Designing a nanobody against the phosphocarrier protein HPr

Target, HPr from Streptomyces: MTDAPRAPLNTYYTEEQDIPTVERRLVVTEKAGLHARPAALFAQTAARYEGEVTVARSPEPADRPGAGREVSARSVLSLMTLNIRCGDEIVIRARGADGAEVVDALAAIAAPPPA

Starting nanobody: QVQLQESGGGLVQAGGSLRLSCAASERTDSIYMQGWFRQGPGKEREFAAAIDVEDGDTYYADSVKGRFTISRDNDKNTVYLQMNSLKPDDTAVYYCAAEPDFDELKDKSDLKNLYWGQGTQVTVSS

Predicted starting complex, target first:
Amino acid sequence: MTDAPRAPLNTYYTEEQDIPTVERRLVVTEKAGLHARPAALFAQTAARYEGEVTVARSPEPADRPGAGREVSARSVLSLMTLNIRCGDEIVIRARGADGAEVVDALAAIAAPPPA
Amino acid sequence: QVQLQESGGGLVQAGGSLRLSCAASERTDSIYMQGWFRQGPGKEREFAAAIDVEDGDTYYADSVKGRFTISRDNDKNTVYLQMNSLKPDDTAVYYCAAEPDFDELKDKSDLKNLYWGQGTQVTVSS
Repeated sequence: MTDAPRAPLNTYYTEEQDIPTVERRLVVTEKAGLHARPAALFAQTAARYEGEVTVARSPEPADRPGAGREVSARSVLSLMTLNIRCGDEIVIRARGADGAEVVDALAAIAAPPPA
Repeated sequence: QVQLQESGGGLVQAGGSLRLSCAASERTDSIYMQGWFRQGPGKEREFAAAIDVEDGDTYYADSVKGRFTISRDNDKNTVYLQMNSLKPDDTAVYYCAAEPDFDELKDKSDLKNLYWGQGTQVTVSS
């Protein structure tokens, strides 16, 4: 069995298979946060994924607009409305067959490995 | 190709109001969201406000919430930013931005950038 075949359409006579949501919680280390170029790269990367991908910024003690609201990771403007800065904690969620791969790619944009 | 043109900037006293407009030069593309950004002297460009074109939901940066109102006239394909209770810290070049709808784009790999206007200066004096 290949571990990632494209599932045959309607082979089970039931609703779509229950595909788990991949969730990743991380602290943003990208110095620009998710604004401007990093946000564009983040959204472009999410757009290549056909499944649902969302992001939320975790609440802080000081209330800032956008905390807790979950938005599509495919939208640059929606990402901007979250006001994600370096040091903020975010949660990325992906549903679908390639969820772990897209979450890994998005995490690398928000928290890039050291040079 | 969409071109955006801001207008309505100028000099205003603290506590005053201004209304910015952002008109699209051509209307053929589907736009998912529109918004306003600003860049003050010596500062990075920052988000100010956005509106979802389809459902009309609005979003604001913390620094402007309660004082600024974004709205859209769908018939004129124009977005407005009503700025009230202006402060000297609101002095900036204000940029209109538009995000096209991904699902209607032919080549999603080229969707790196928003459409941007050229900016309009707002100066708030005490």

The site centres on target residues S75 to T81, a mostly helical stretch. Binder E99, in CDR3, hydrogen-bonds to target S75 and the backbone of V76 and L77. Binder M33, F37, F47 and L114 cover the target's nonpolar V76, L77 and M80. Around them, binder Y32 meets target S75, binder Y59 meets target R69 and T81, and binder F102 and D103 reach target R74.

Numbering is sequential along each chain and follows no antibody scheme. All structures and binding effects here are predicted by computation, not measured. Each variant is made from the baseline, the best design so far.

1. Problem: True or false: with E99S and D103E, the binder is predicted to bind less well than the baseline. Solution: True, and the baseline stays. Binder E99 hydrogen-bonds to target S75, V76 and L77, and binder D103 forms a salt bridge with target R74, but the variant has no reliable pose. Serine is probably too short to keep those hydrogen bonds, although the longer acid at 103 may contribute.

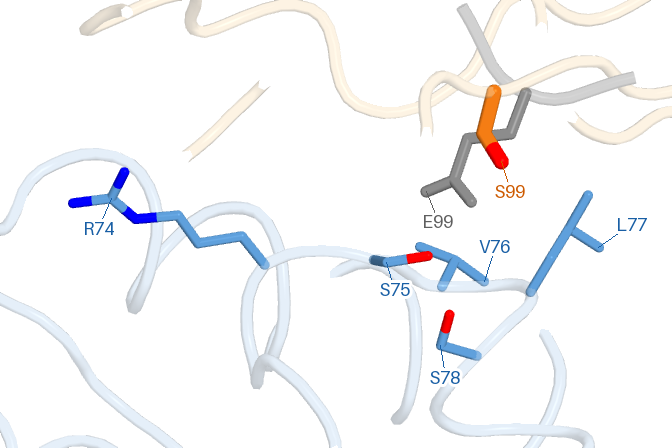
E99S near target S75, V76 and L77, with the old side chain gray, the new one orange and target residues blue. These views use one predicted model apiece and draw its polar contacts as dashes; a bond that most other predictions lack is treated as absent in the text.

2. Problem: Characterise the effect of S109P and L111K on binding. Solution: Favourable: predicted binding improves, and both substitutions carry forward. In CDR3, P109 grazes target A47, where serine made no steady contact, while K111 gives up leucine's faint touch on target Q44. Binder K65 also gains contact with target P65. Proline may stiffen the loop, and lysine may suit an exposed position.

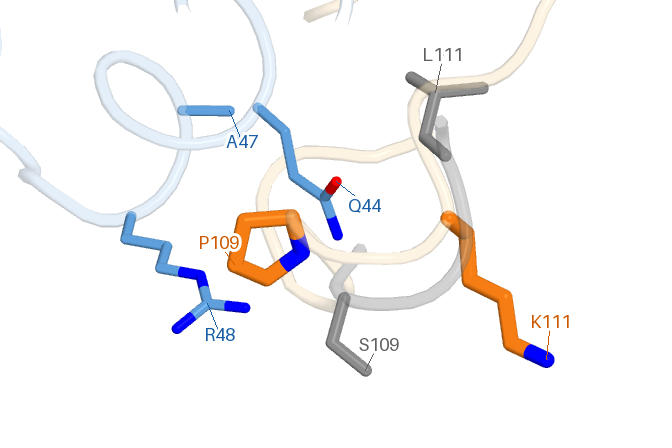
S109P and L111K with target Q44, A47 and R48.

3. Problem: Indicate whether Y59L with L114P raises, lowers or preserves binding. Solution: The pair lowers predicted binding and is dropped. In the baseline, binder Y59 rests against target R69 and T81, and binder L114 against target L77. The variant cannot be placed with confidence. Proline may distort the end of CDR3 and uncover target L77, but its effect is not isolated.

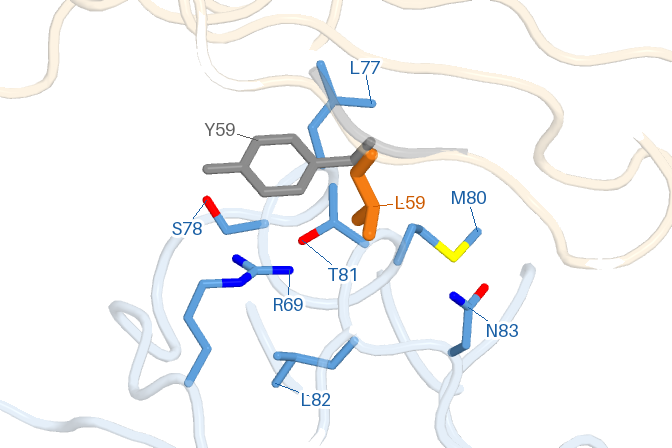
Y59L overlaid on the earlier pose, with target R69, M80 and T81.

4. Problem: True or false: with Y59G and F102Y, predicted binding falls below the baseline's. Solution: False; it is predicted to be far better, and this becomes the baseline. G59 loses tyrosine's contact with target R69 and only brushes T81, while the ring at binder 102 moves from target R74 and S75 to A47. Binder D57 gains a salt bridge with target R69, and binder D62 gains contact with target P65 and a backbone hydrogen bond to N83. Removing bulk at 59 may let CDR2 and the adjoining framework settle closer, though either substitution could drive the gain.

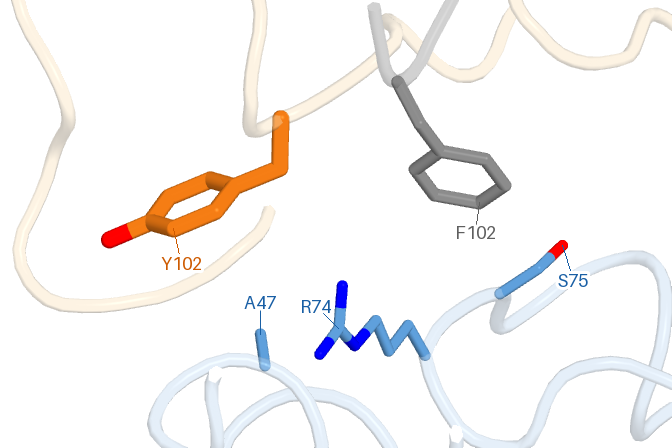
F102Y with target A47, R74 and S75.

5. Problem: Characterise the effect of M33E and Y102W on binding. Solution: Unfavourable: predicted binding suffers greatly, so neither is kept. Binder M33, in CDR1, lies against target L77 and S78, and binder Y102 against target A47. No dependable pose emerges after the change. A charge beside the target's leucine is probably costly to bury, and tryptophan may also crowd its neighbours.

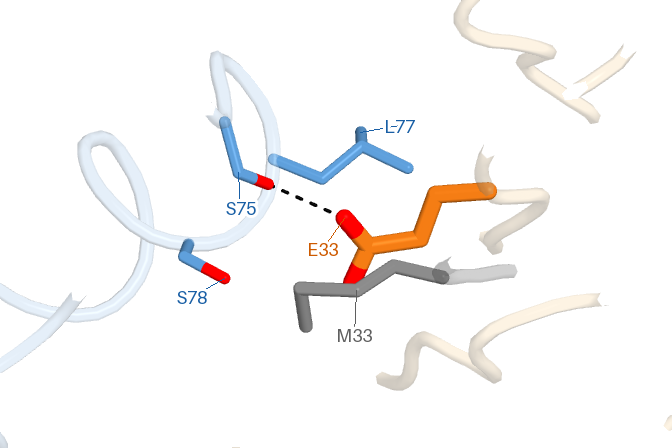
M33E with target S75, L77 and S78.

6. Problem: Indicate whether Y32S with K111S raises, lowers or preserves binding. Solution: The pair roughly preserves predicted binding, and the baseline stands. The serines lose the contact with target S75 and a light touch on target Q44, and binder Y102 leaves target A47. Meanwhile binder A50 meets target L77, and binder D62 trades packing against target R64 for a salt bridge with it and leans on N83. These shifts may offset one another.

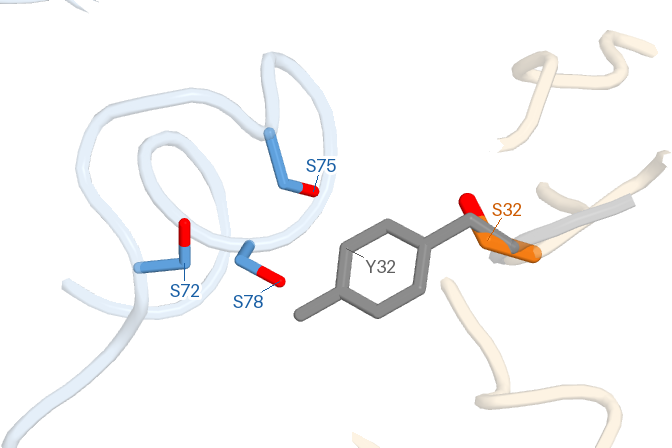
Y32S with target S72, S75 and S78.

7. Problem: True or false: with A50V and D57V, the binder is expected to bind less well than the baseline. Solution: True, by a wide margin, and both are discarded. In CDR2, A50 sits just within reach of target L77 and T81, and D57 pairs with target R69. The variant has no trustworthy pose. Valine cannot form that salt bridge at 57, and its branched side chain may fit poorly at 50.

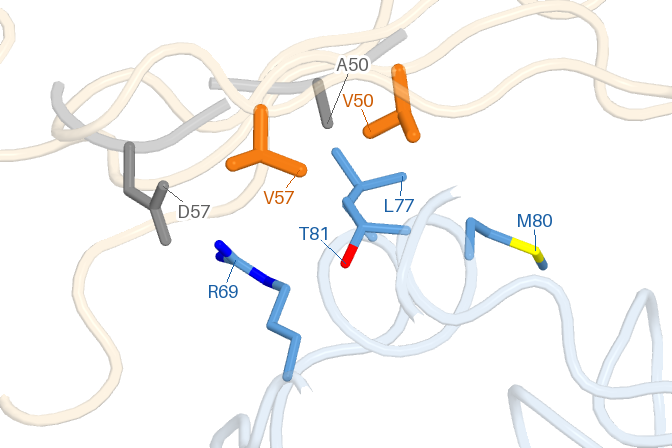
A50V and D57V with target R69, L77 and T81.

8. Problem: Characterise the effect of E99L and D110Q on binding. Solution: Unfavourable: computed binding drops sharply, and the baseline stays. Binder E99 hydrogen-bonds to target S75, V76 and L77, and binder D110 has a backbone hydrogen bond to target Q44. The new contacts are uncertain. Exposed backbone NH groups at the start of a helix welcome a carboxylate, so leucine, whose side chain accepts no hydrogen bonds, is the likelier cause.

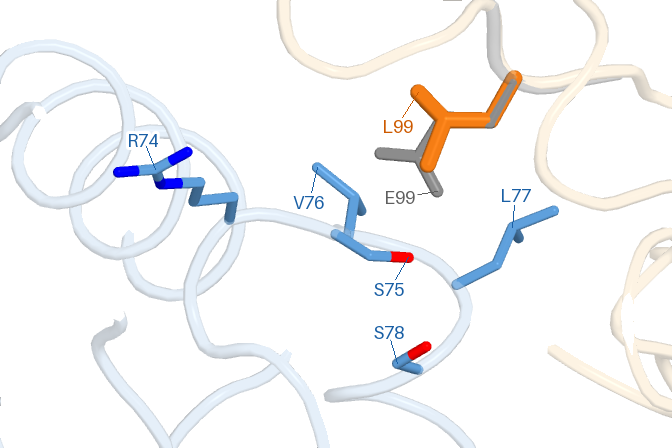
E99L overlaid on the earlier pose, with target S75, V76 and L77.

9. Problem: Indicate whether Y32T with E54P raises, lowers or preserves binding. Solution: Predicted binding is about preserved, and the pair is not adopted. T32 loses tyrosine's contact with target S75, while binder position 54 has no steady partner before or after. Binder Y102 gains contact with target R74, and binder D57 loses its salt bridge with target R69. Neither that bridge nor the ring at 32 seems essential.

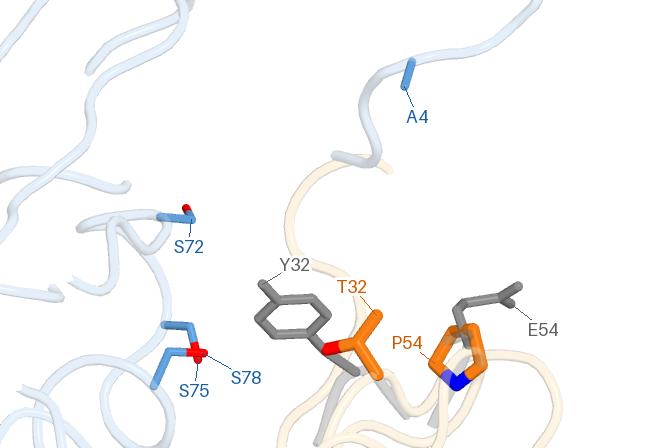
Y32T and E54P with target A4, S72, S75 and S78.

10. Problem: True or false: with Y32P and E99Y, predicted binding is weaker than the baseline's. Solution: True, and the variant is set aside. It takes a different pose, with P32 away from target S75. Y99 lies against target M80 instead of hydrogen-bonding to S75, V76 and L77. The ring probably cannot take glutamate's place at the helix start, which suggests that E99 helps orient the whole binder.

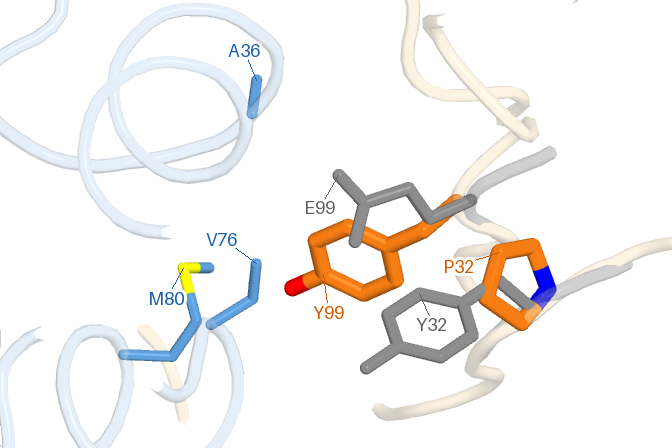
E99Y and Y32P with target A36, V76 and M80, the old binder overlaid on the new pose.

11. Problem: Characterise the effect of K108R and D110P on binding. Solution: Favourable: modelled binding improves, and both join the baseline. Where lysine had no steady partner, R108 forms a salt bridge with target E50, despite nearing the like charge of target R74. P110 gives up the backbone hydrogen bond to target Q44. Binder F47 and A50 gain contact with target L77, and binder Y102 with target R74. The new bridge and a stiffer CDR3 may both help.

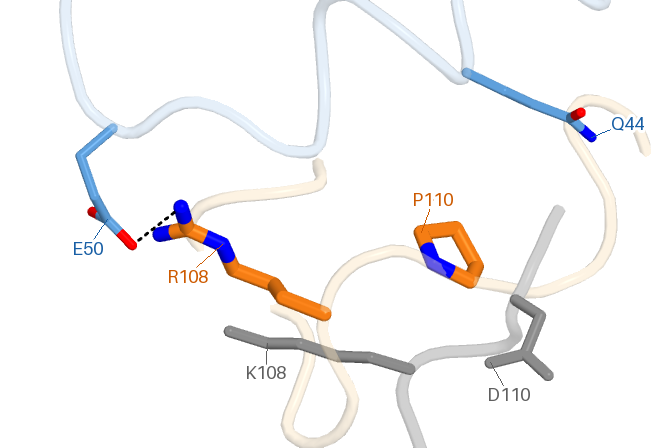
K108R and D110P with target Q44 and E50.

12. Problem: Indicate whether G59D with E99Y raises, lowers or preserves binding. Solution: The pair greatly lowers predicted binding and is dropped. No convincing pose remains. Tyrosine again removes the binder carboxylate that holds target S75 and the neighbouring backbone. Aspartate also adds bulk and charge where binder G59 only skims target T81, which may compound the loss.

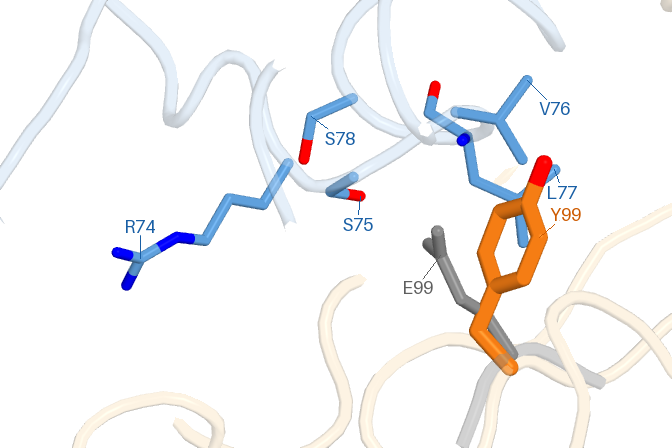
E99Y overlaid on the earlier pose, with target S75, V76 and L77.

13. Problem: True or false: with A50K and N113M, the binder is predicted to fall short of the baseline. Solution: True, far short, and neither is kept. K50 touches target T81 as well as alanine's partner, L77. M113 loses asparagine's hydrogen bond to target Q44 and lies against A40 and V76. The pose shifts: binder F47 leaves target L77 and M80, and binder M33 leaves target S78. Binder L114 and W116 now reach target M80, and binder E44 pairs with target R85, apparently without compensating. A long, charged residue at 50 may disrupt the nonpolar core.

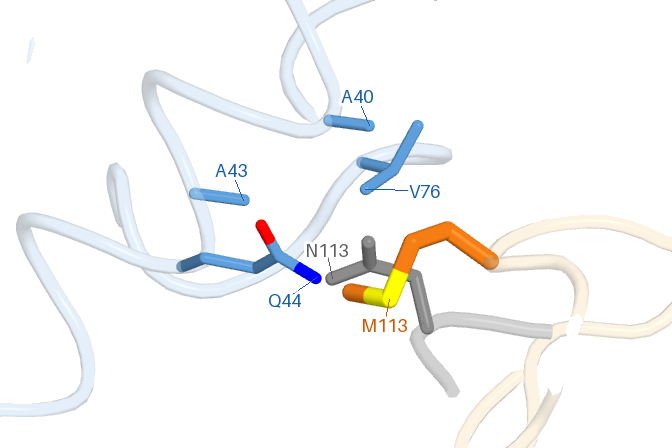
N113M with target A40, Q44 and V76.

14. Problem: Characterise the effect of Y32V and G35S on binding. Solution: Unfavourable: predicted binding suffers badly, and the baseline holds. In CDR1, Y32 contacts target S75 and G35 lightly touches target L77. The variant has no reliable placement. Since serine and threonine are tolerated at 32, suspicion falls on 35, where even a small side chain may take space that the target's leucine needs.

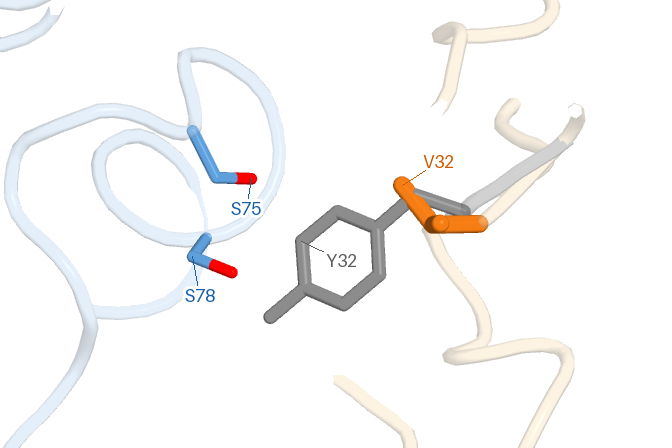
Y32V overlaid on the earlier pose, with target S75 and S78.

15. Problem: Indicate whether Y32A with L114N raises, lowers or preserves binding. Solution: The pair lowers computed binding steeply and is discarded. Binder Y32 touches target S75, and binder L114 covers target V76 and L77, but the variant's contacts cannot be assigned. As the ring at 32 appears dispensable, a polar amide facing two nonpolar side chains is the more plausible cause.

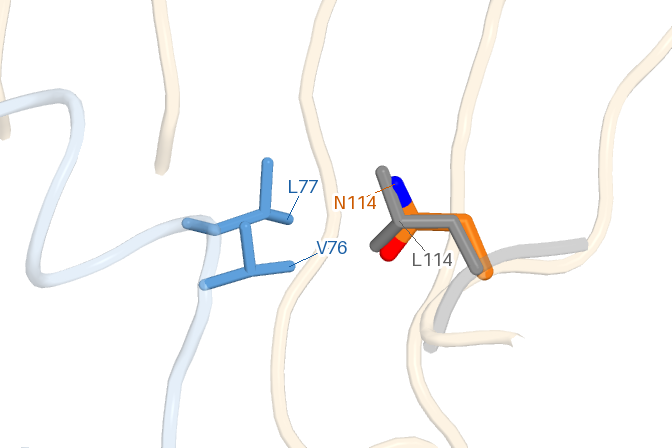
L114N overlaid on the earlier pose, with target V76 and L77.

16. Problem: True or false: with M33F and G35W, predicted binding falls below the baseline's. Solution: True, far below, so the baseline stays. Binder M33 rests on target L77 and S78, with binder G35 just reaching the same leucine. No credible pose is found with the two rings. Although hydrophobic, they probably overfill the hollow that receives target L77.

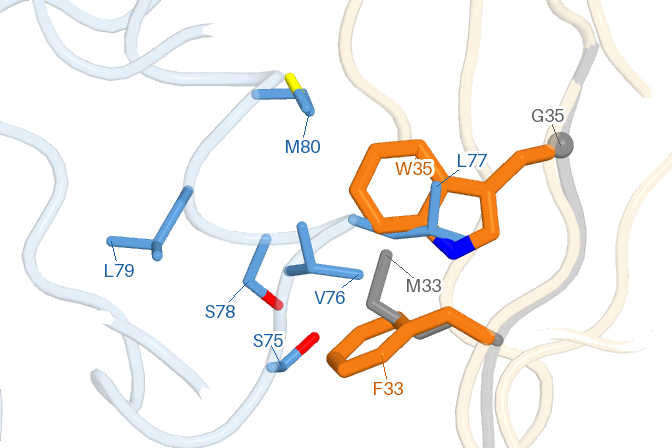
M33F and G35W overlaid on the earlier pose, with target L77, S78 and M80.

17. Problem: Characterise the effect of Y102R and N113M on binding. Solution: Neutral: predicted binding is essentially unaltered, and the baseline remains. R102 replaces tyrosine's packing against target R74 with a hydrogen bond to its backbone. M113 loses the hydrogen bond to target Q44 but still touches Q44 and V76 and adds A43. Tolerance of N113M here points to A50K as the main liability in variant 13.

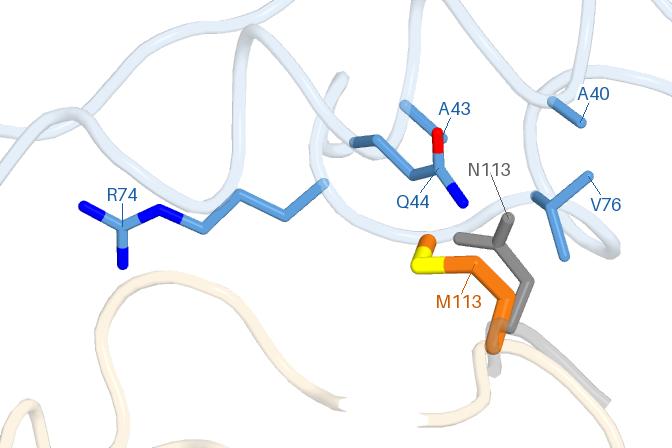
N113M with target A43, Q44 and V76.

18. Problem: Indicate whether M33Q with E99Q raises, lowers or preserves binding. Solution: The pair lowers predicted binding severely and is dropped. The baseline has binder M33 against target L77 and S78 and binder E99 at the helix start, whereas the variant has no dependable pose. Size changes little, so chemistry probably matters: glutamine is more polar than methionine and lacks glutamate's charge. Their shares cannot be separated.

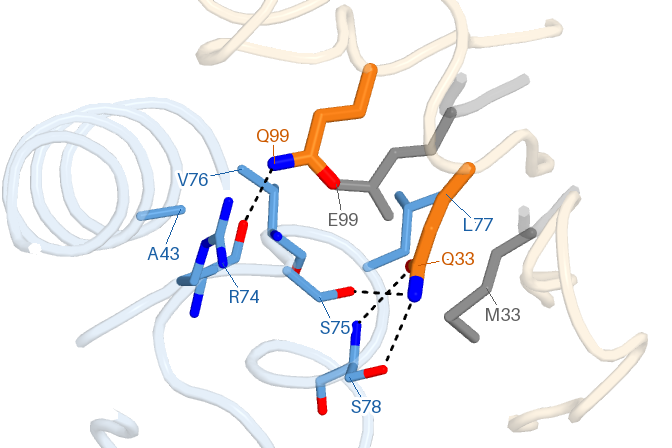
E99Q and M33Q with target S75, V76, L77 and S78.

The best design overall is variant 11, which carries Y59G, F102Y, K108R, S109P, D110P and L111K. It is predicted to bind far better than the starting nanobody, and its interface is modelled with confidence.

Final sequence: QVQLQESGGGLVQAGGSLRLSCAASERTDSIYMQGWFRQGPGKEREFAAAIDVEDGDTGYADSVKGRFTISRDNDKNTVYLQMNSLKPDDTAVYYCAAEPDYDELKDRPPKKNLYWGQGTQVTVSS

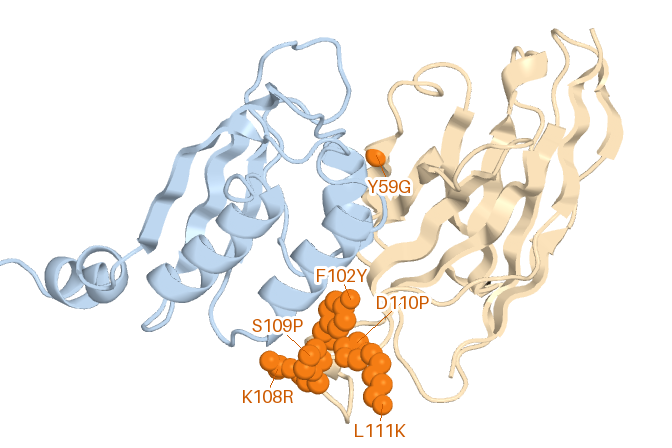
The whole final complex, with the target pale blue, the binder pale orange and side chains that differ from the start as orange spheres.

The predictions favour a binder that caps the target's helix start and encloses target L77. That means glutamate at binder 99, hydrogen-bonded to target S75 and the backbone of V76 and L77. Every variant replacing it fares worse, although each carries a second substitution. Nonpolar binder M33, F37, F47 and L114 cover target V76, L77 and M80, while small binder G35 and A50 appear to leave the necessary room.

At the rim, the predictions favour glycine at binder 59 together with tyrosine at 102, an arginine at binder 108 that reaches target E50, and prolines at binder 109 and 110, all gains made in pairs. Binder D57 and D62 offer acids to target R69 and R85. Binder positions 32, 54, 102, 111 and 113 tolerate some variety. The changes to avoid are removing the carboxylate at 99, placing polar or charged side chains at 33 or 114, putting proline at 114, and adding bulk at 35 or 50.